# Nanobody variants against Fur-regulated basic protein FbpA

The starting design is a nanobody (VHH) that sets all three CDR loops against a mostly helical face of Fur-regulated basic protein FbpA. All structures and outcomes here are computational predictions, untested by experiment.

Target sequence: MSEEQATKEVKAALRRFSRHELEITAEQYIRYEELKGKLVKISESDIKLMTDNQLRKFIYERDFPDEKWIR

Starting nanobody: EVQLVESGGGLVQPGGSLRLSCAASGFTFYRHMTIGWVRRAPGKGEELVARITVGDGDTYYADSVKGRFTISADISKNTAYLQMNSLRVEDTAVYYCARSPFKMIGISGFYIWGQGTLVTVSS

This is the structural model for those sequences.
Amino acid sequence: MSEEQATKEVKAALRRFSRHELEITAEQYIRYEELKGKLVKISESDIKLMTDNQLRKFIYERDFPDEKWIR
Amino acid sequence: EVQLVESGGGLVQPGGSLRLSCAASGFTFYRHMTIGWVRRAPGKGEELVARITVGDGDTYYADSVKGRFTISADISKNTAYLQMNSLRVEDTAVYYCARSPFKMIGISGFYIWGQGTLVTVSS
């Protein structure tokens, strides 16, 4: 499976997600990385203060660290 | 349309084995996607049994099944599997396949669910 197909599908999902879905997903990414022993600078309480696009960027760039989120 | 279809459930004696399959249609497996198996026993809530993040192969197993169950994914067949060995009566449940396009650690992130397949472990 090409990374191009994966990024296309993830971008489409992030653009369709409601605010609630973005928050849940970002919270799960924080918990996922903490369980793997990584330091996450953004807390779950910080999620409530981020814009929808900041949440999309946070999620996307963790899956695809060599790419930038483009609105 | 996006669907998950489980198969492989049935009646088995304690100590036996079953292999559950979860065939996906309407989408293809890709990296960072998560496939999970969730079970619901009569009178009990949902329990995440196992999950796999496609691509990196990261897995999670409930303590109740560690060493007995193995989750896997075959990208070329667009199918995930749960190999269940050394089955016990307490493994009796309806087993659901579920999918998230993202990495996850719990049940709340699964957006697409199958209809379930019944596993009964009884002598």
């Amino acid at each position: 499976m090409s990374e191009e197909q994966a990024t296309k599908e993830v971008k489409a999902a992030l653009r369709r997600f409601s605010r609630h879905e973005l928050e849940i997903t970002a919270e799960q990414y924080i918990r996922y990385e903490e369980l793997k022993g990584k330091l996450v600078k953004i807390s779950e309480s910080d999620i409530k203060l981020m814009t929808d696009n900041q949440l999309r960027k946070f999620i996307y760039e963790r899956d695809f660290p060599d790419e930038k989120w483009i609105r | 349309e996006v669907q998950l279809v489980e198969s492989g459930g049935g009646l088995v004696q304690p100590g036996g084995s079953l292999r559950l399959s979860c065939a996906a249609s309407g989408f293809t497996f890709y990296r960072h996607m998560t496939i999970g198996w969730v079970r619901r026993a009569p009178g009990k809530g949902e329990e995440l049994v196992a999950r796999i993040t496609v691509g990196d192969g990261d897995t999670y197993y409930a303590d109740s099944v560690k060493g007995r169950f193995t989750i896997s994914a075959d990208i070329s067949k667009n199918t995930a599997y749960l190999q269940m060995n050394s089955l016990r009566v307490e493994d009796t449940a309806v087993y659901y396949c579920a999918r998230s396009p993202f990495k996850m650690i719990g049940i709340s992130g699964f957006y697409i669910w199958g209809q379930g397949t019944l596993v009964t472990v009884s002598s």

Residues are numbered sequentially along each chain, without an antibody numbering scheme. In CDR3, Phe102 nestles among target Val10, Ala13, Leu14, Phe17, Thr25, Tyr29 and Ile59, while neighbouring Lys103 lies against target Tyr29 and Tyr32 and pairs with target Asp63. Arg31 in CDR1 forms a salt bridge with target Glu3, and Asp58 in CDR2 forms one with target Lys36. This design is the first baseline, and any mutant that outranks the baseline replaces it.

1. What do D58T, P101L and I105L do together? Predicted affinity decreases. In the baseline, Asp58 pairs with target Lys36, Pro101 in CDR3 grazes target Val10, and Ile105 rests on target Arg31 and Tyr32. The mutant cannot be placed reliably, so its contacts offer no explanation.

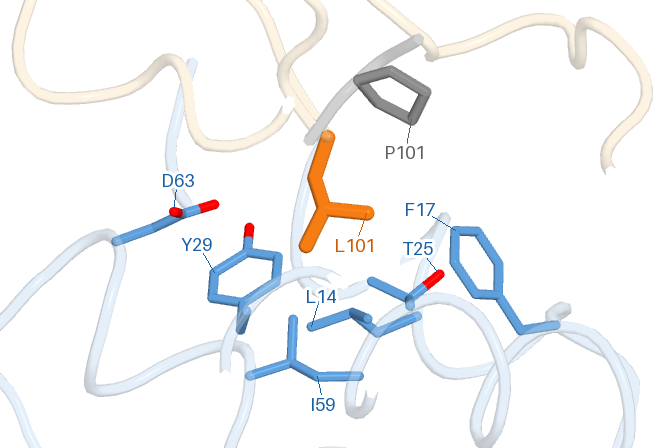
P101L is shown with target Phe17, Tyr29 and Asp63, with the old side chain gray, the new one orange and target residues blue. Each close-up shows one of several predicted models, with close polar atoms joined by dashes; the discussion ignores those that don't recur across predictions.

2. How do P101L and I105L fare with Asp58 left in place? This mutant is a poorer predicted binder, again with an uncertain pose. The change at binder position 58 is therefore not required for a loss.

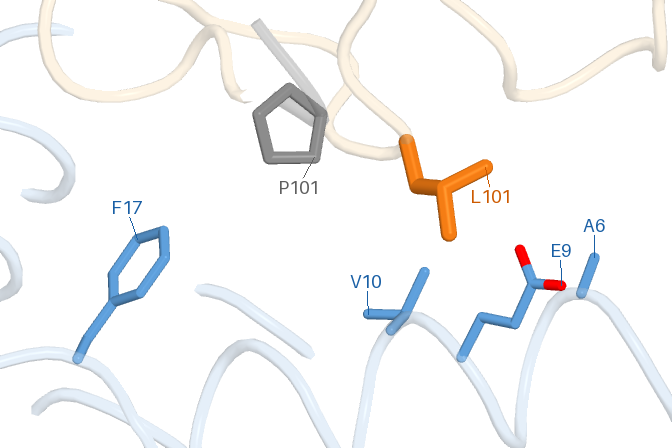
P101L is shown with target Ala6, Glu9, Val10 and Phe17.

3. What about D58T and P101L, keeping Ile105? The predicted effect is negative, and no dependable pose emerges. P101L is the shared change so far. Proline's rigid ring may help shape the starting CDR3, although P101L is never tested alone.

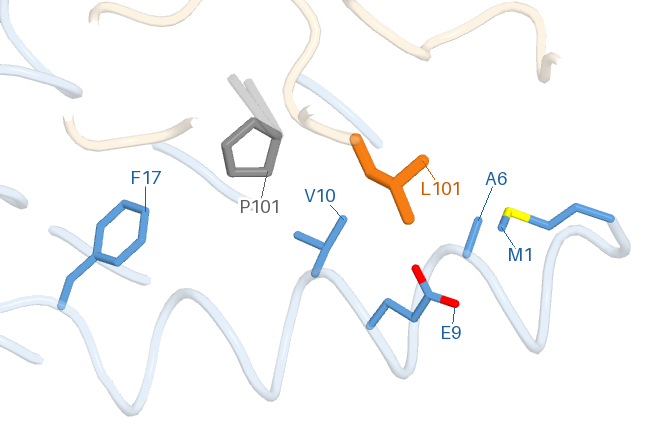
P101L appears with target Met1, Glu9 and Val10.

4. What happens when T53I and G106I accompany P101L? They are predicted to destabilize the complex. Beforehand, Thr53 in CDR2 only brushes target Tyr32, and Gly106 in CDR3 has no consistent partner. The new contacts cannot be assigned, and the starting design remains the baseline.

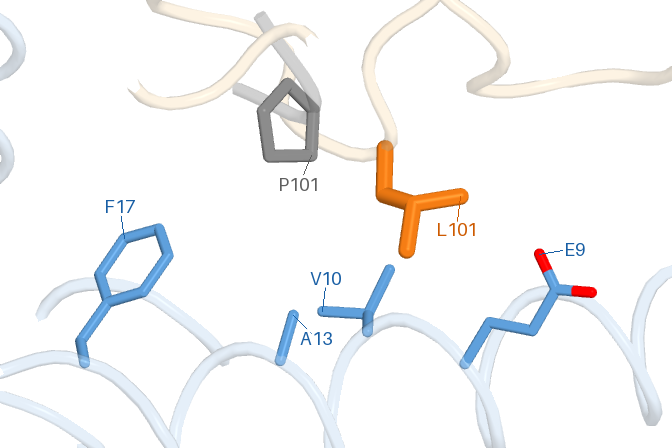
P101L appears with target Glu9, Val10, Ala13 and Phe17.

5. What follows from T53I, I105L and G106I? Predicted affinity increases, making this the baseline. Ile53 presses against target Tyr32, offering the ring more nonpolar surface than threonine does. Leu105 trades the old contacts with target Arg31 and Tyr32 for packing and a backbone hydrogen bond at target Gln28. Ile106 also meets that glutamine, and binder Met104 reaches target Thr25. A closer fit along this helix probably helps, but no single change can be credited.

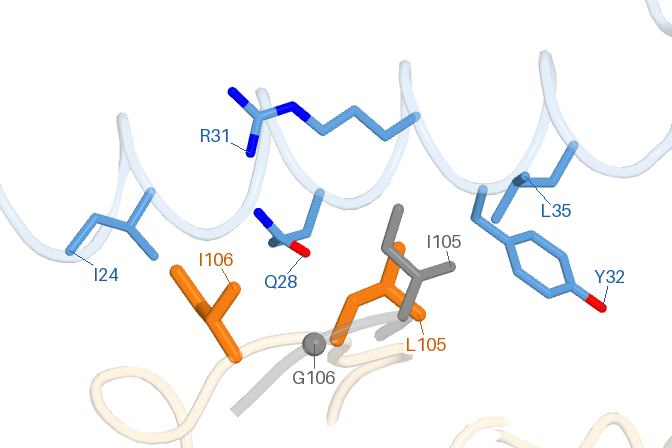
I105L and G106I are shown with target Gln28, Arg31 and Tyr32.

6. What is the effect of removing two charges through D58T and K103I? The mutant is a better predicted binder, and both changes carry forward. Thr58 replaces the salt bridge to target Lys36 with a hydrogen bond and gives up packing on target Tyr32. Ile103 preserves the backbone hydrogen bond to target Tyr29 and the contacts with target Tyr29 and Tyr32. Lys103 already lacks its salt bridge in the preceding baseline, so a nonpolar side chain may suit these rings better.

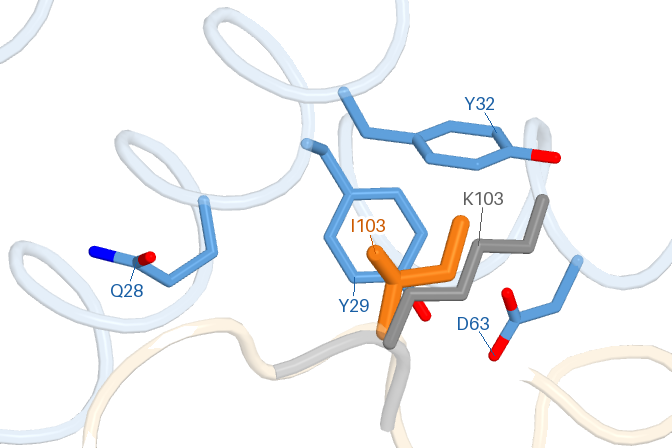
K103I is shown with target Tyr29, Tyr32 and Asp63.

7. How does the complex respond to T28R and R99S? Predicted affinity decreases sharply. Arg28 in CDR1 reaches target Met1, where threonine has no lasting contact, but Ser99 in CDR3 loses arginine's salt bridge to target Glu9. That pairing may matter in this baseline, though either change could be responsible.

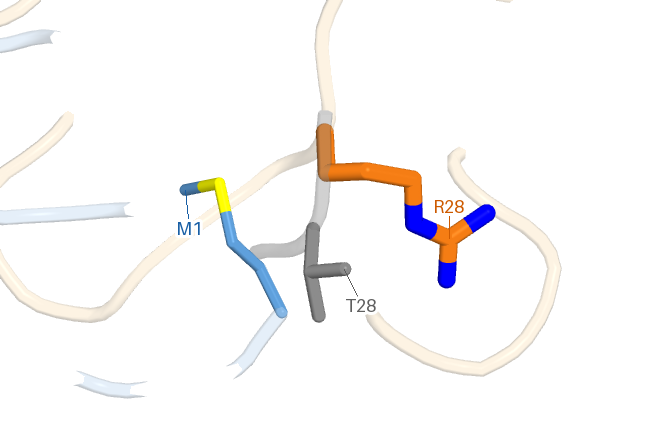
T28R is shown with target Met1.

8. What do Y30L and R99K bring? The predicted effect is strongly negative. Baseline Tyr30 covers target Ala6 and Val10, and Arg99 pairs with target Glu9. Leucine has less surface, and lysine keeps the charge with a different geometry, but the pose is too uncertain to show which matters.

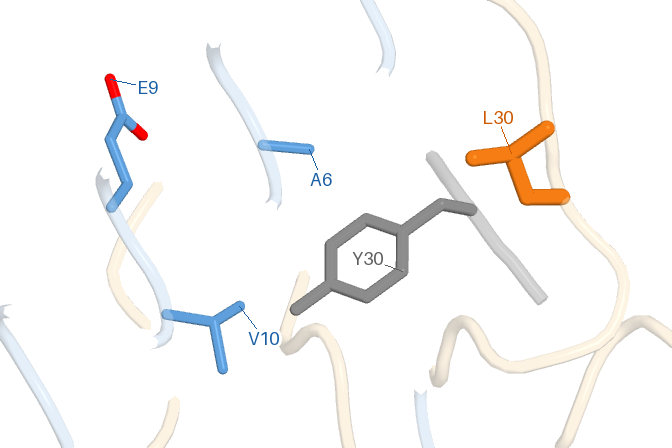
Y30L appears with target Ala6, Glu9 and Val10.

9. What results from pairing P101L with Y111D? The pair is predicted to stabilize the complex greatly and joins the baseline. The contacts explain little. Pro101 skims target Glu9, Val10 and Asp63, Leu101 skims target Glu9 and Ala13, and neither Tyr111 nor Asp111 holds a steady contact here. Elsewhere, Tyr30 gains target Met1, Thr58 gains target Tyr32, and Leu105 recovers a lapsed backbone hydrogen bond to target Gln28. Arg99 loses its bridge to target Glu9, which is thus dispensable here. The effect of Leu101 may depend on the surrounding sequence.

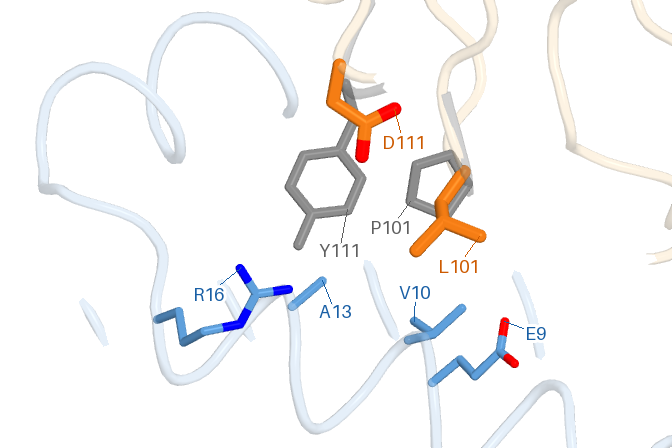
P101L and Y111D are shown with target Glu9, Val10, Ala13 and Arg16.

10. How do L105I and I106P compare with this baseline? They make a much poorer predicted binder. Position 105 loses its backbone hydrogen bond to target Gln28 and its contact with target Arg31. Both new residues merely graze the glutamine, and binder Met104 stops packing against it. A β-branched residue next to proline may restrict the loop unfavourably.

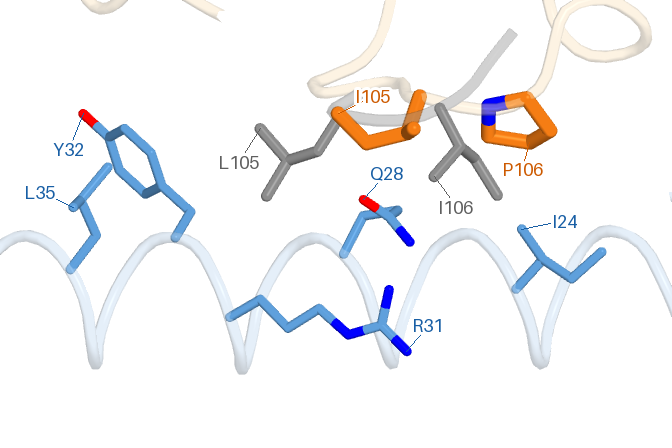
L105I and I106P are shown with target Ile24, Gln28 and Arg31.

11. What do Y30W and L101I do? Predicted affinity is essentially unchanged, so the baseline stays. Trp30 retains target Met1 and Ala6 and adds target Val10, Asp63 and Phe64. Ile101 settles against target Glu9 and Val10, replacing leucine's glancing contacts. More contact need not mean tighter predicted binding.

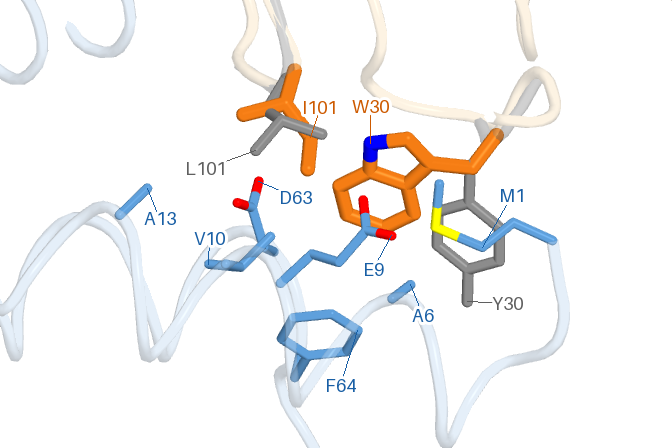
Y30W and L101I appear with target Ala6, Glu9, Val10 and Phe64.

12. What comes of R51H, M104G and L105W? Predicted affinity decreases steeply. His51 in CDR2 loses arginine's faint touch on target Leu35. Trp105 keeps leucine's interactions and adds packing on target Gln28, while Gly104 gives up methionine's hold on target Thr25 and Gln28. Lost packing and a floppier loop are plausible causes, though the changes are not separated.

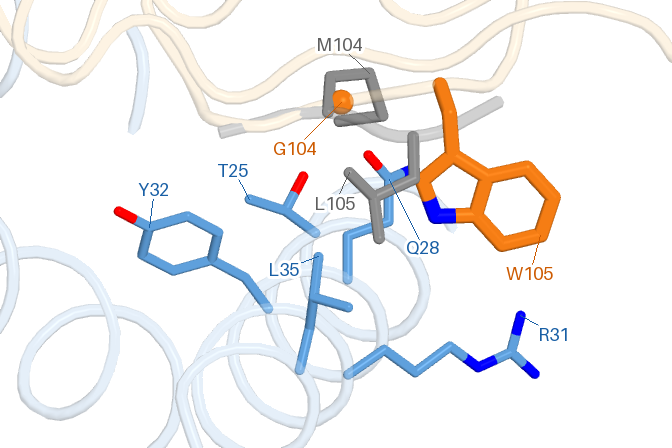
L105W and M104G are shown with target Thr25, Gln28 and Arg31.

13. How does H32R fare alongside L105I? The mutant is predicted to destabilize the complex substantially. Binder Arg32 exchanges histidine's hydrogen bond to the backbone of target Asp63 for a salt bridge to that residue and a hydrogen bond to target Tyr32. Ile105 touches target Gln28 but loses the backbone bond and target Arg31, while binder Met104 and Ile106 lose their packing on the glutamine. These CDR3 losses may outweigh the new charge pair.

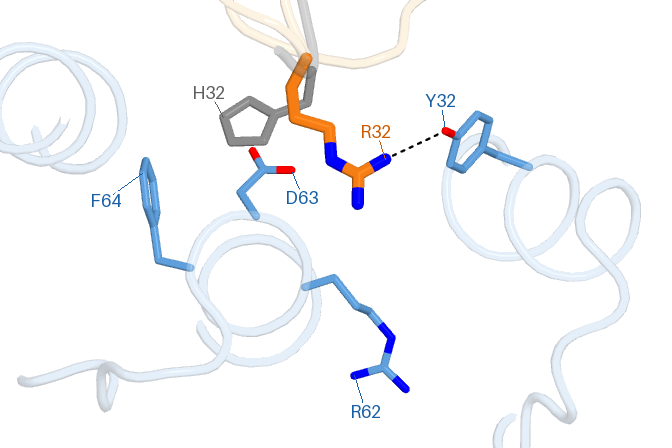
H32R is shown with target Tyr32, Asp63 and Phe64.

14. What is the outcome of Y30G, M33F and I106L? The predicted effect is large and negative. Gly30 loses tyrosine's packing on target Met1 and Ala6, although Phe33 reaches that alanine where Met33 only brushes target Met1. Leu106 still meets target Gln28, but Leu105 loses its backbone bond there. The cost could arise in either loop.

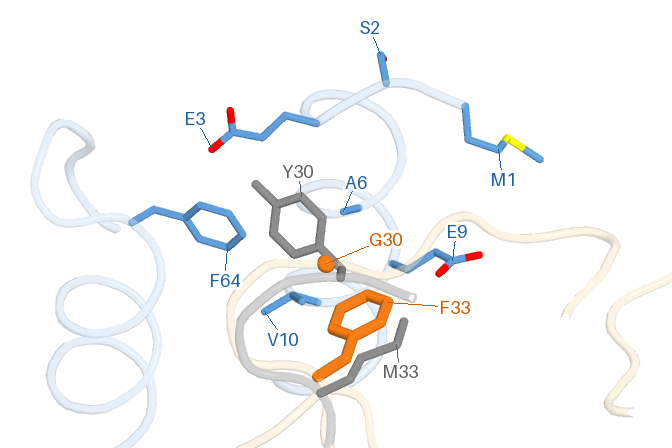
Y30G and M33F appear with target Met1, Ala6 and Val10.

15. What if T58D and L105I restore two starting residues? Predicted affinity decreases. Asp58 only grazes target Leu35, losing threonine's contacts with target Tyr32 and Lys36. Ile105 lies against target Ile24 and Gln28 without the backbone bond. The nanobody appears to shift: its His32 and Asp56 gain packing on target Tyr32, while its Thr28 and Tyr30 lose packing near the target's N-terminus.

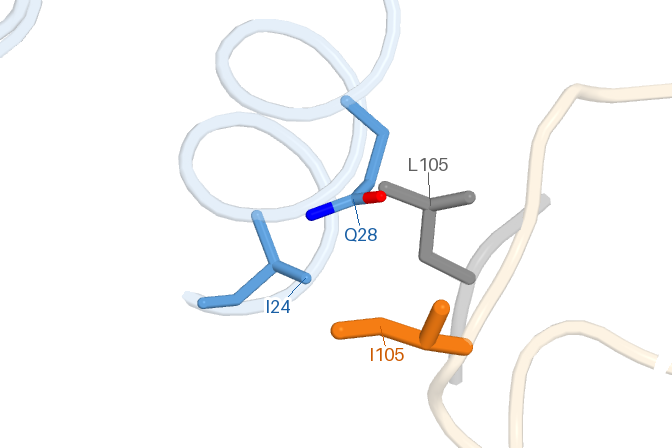
L105I is shown with target Ile24 and Gln28, with the old binder laid onto the new pose.

16. What happens with T28R and D56F? The result is a poorer predicted binder. Arg28 still touches target Met1 but lacks threonine's hydrogen bond to its backbone. Phe56 in CDR2 only skims target Tyr32, forfeiting aspartate's hydrogen bond there and its salt bridge to target Lys36. Binder Thr58 switches its hydrogen bond from that lysine to the tyrosine. The lost polar pairings probably contribute.

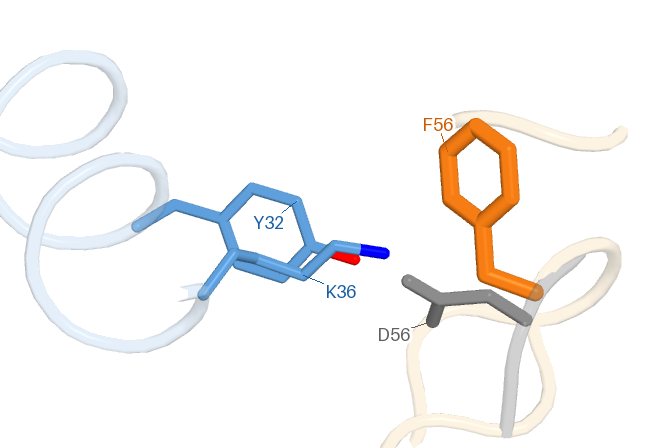
D56F is shown with target Tyr32 and Lys36.

The best design is mutant 9, a far better predicted binder than the start, with a confidently modelled interface. It carries T53I, D58T, P101L, K103I, I105L, G106I and Y111D.

Final nanobody: EVQLVESGGGLVQPGGSLRLSCAASGFTFYRHMTIGWVRRAPGKGEELVARIIVGDGTTYYADSVKGRFTISADISKNTAYLQMNSLRVEDTAVYYCARSLFIMLIISGFDIWGQGTLVTVSS

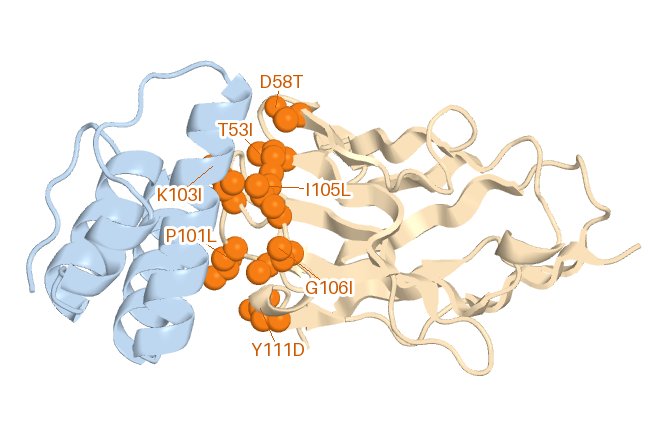
The final complex shows the target in pale blue, the binder in pale orange and side chains that differ from the start as orange spheres.

The predictions favor a nonpolar CDR3 against this target's helices. Phe102, never varied, occupies the hydrophobic patch around target Leu14, Phe17 and Ile59, and Ile103 meets target Tyr29 and Tyr32. Binder Met104, Leu105 and Ile106 gather around target Gln28, with a backbone hydrogen bond from the leucine. Binder Leu101 and Asp111 are favored as a pair despite little direct contact.

In CDR2, the favored arrangement puts nonpolar Ile53 on target Tyr32 and short, polar Asp56 and Thr58 beside target Lys36. In CDR1, it keeps Thr28 and an aromatic residue at position 30 near target Met1, Arg31 paired with target Glu3, and His32 bonded to the backbone of target Asp63.

Although every change is tested in combination, the predictions argue against glycine at binder positions 30 and 104, isoleucine at 105, proline at 106, arginine at 28 or 32, phenylalanine at 56, and replacing Arg99. They give no reason to add bulk or a salt bridge at the expense of the fit around target Gln28.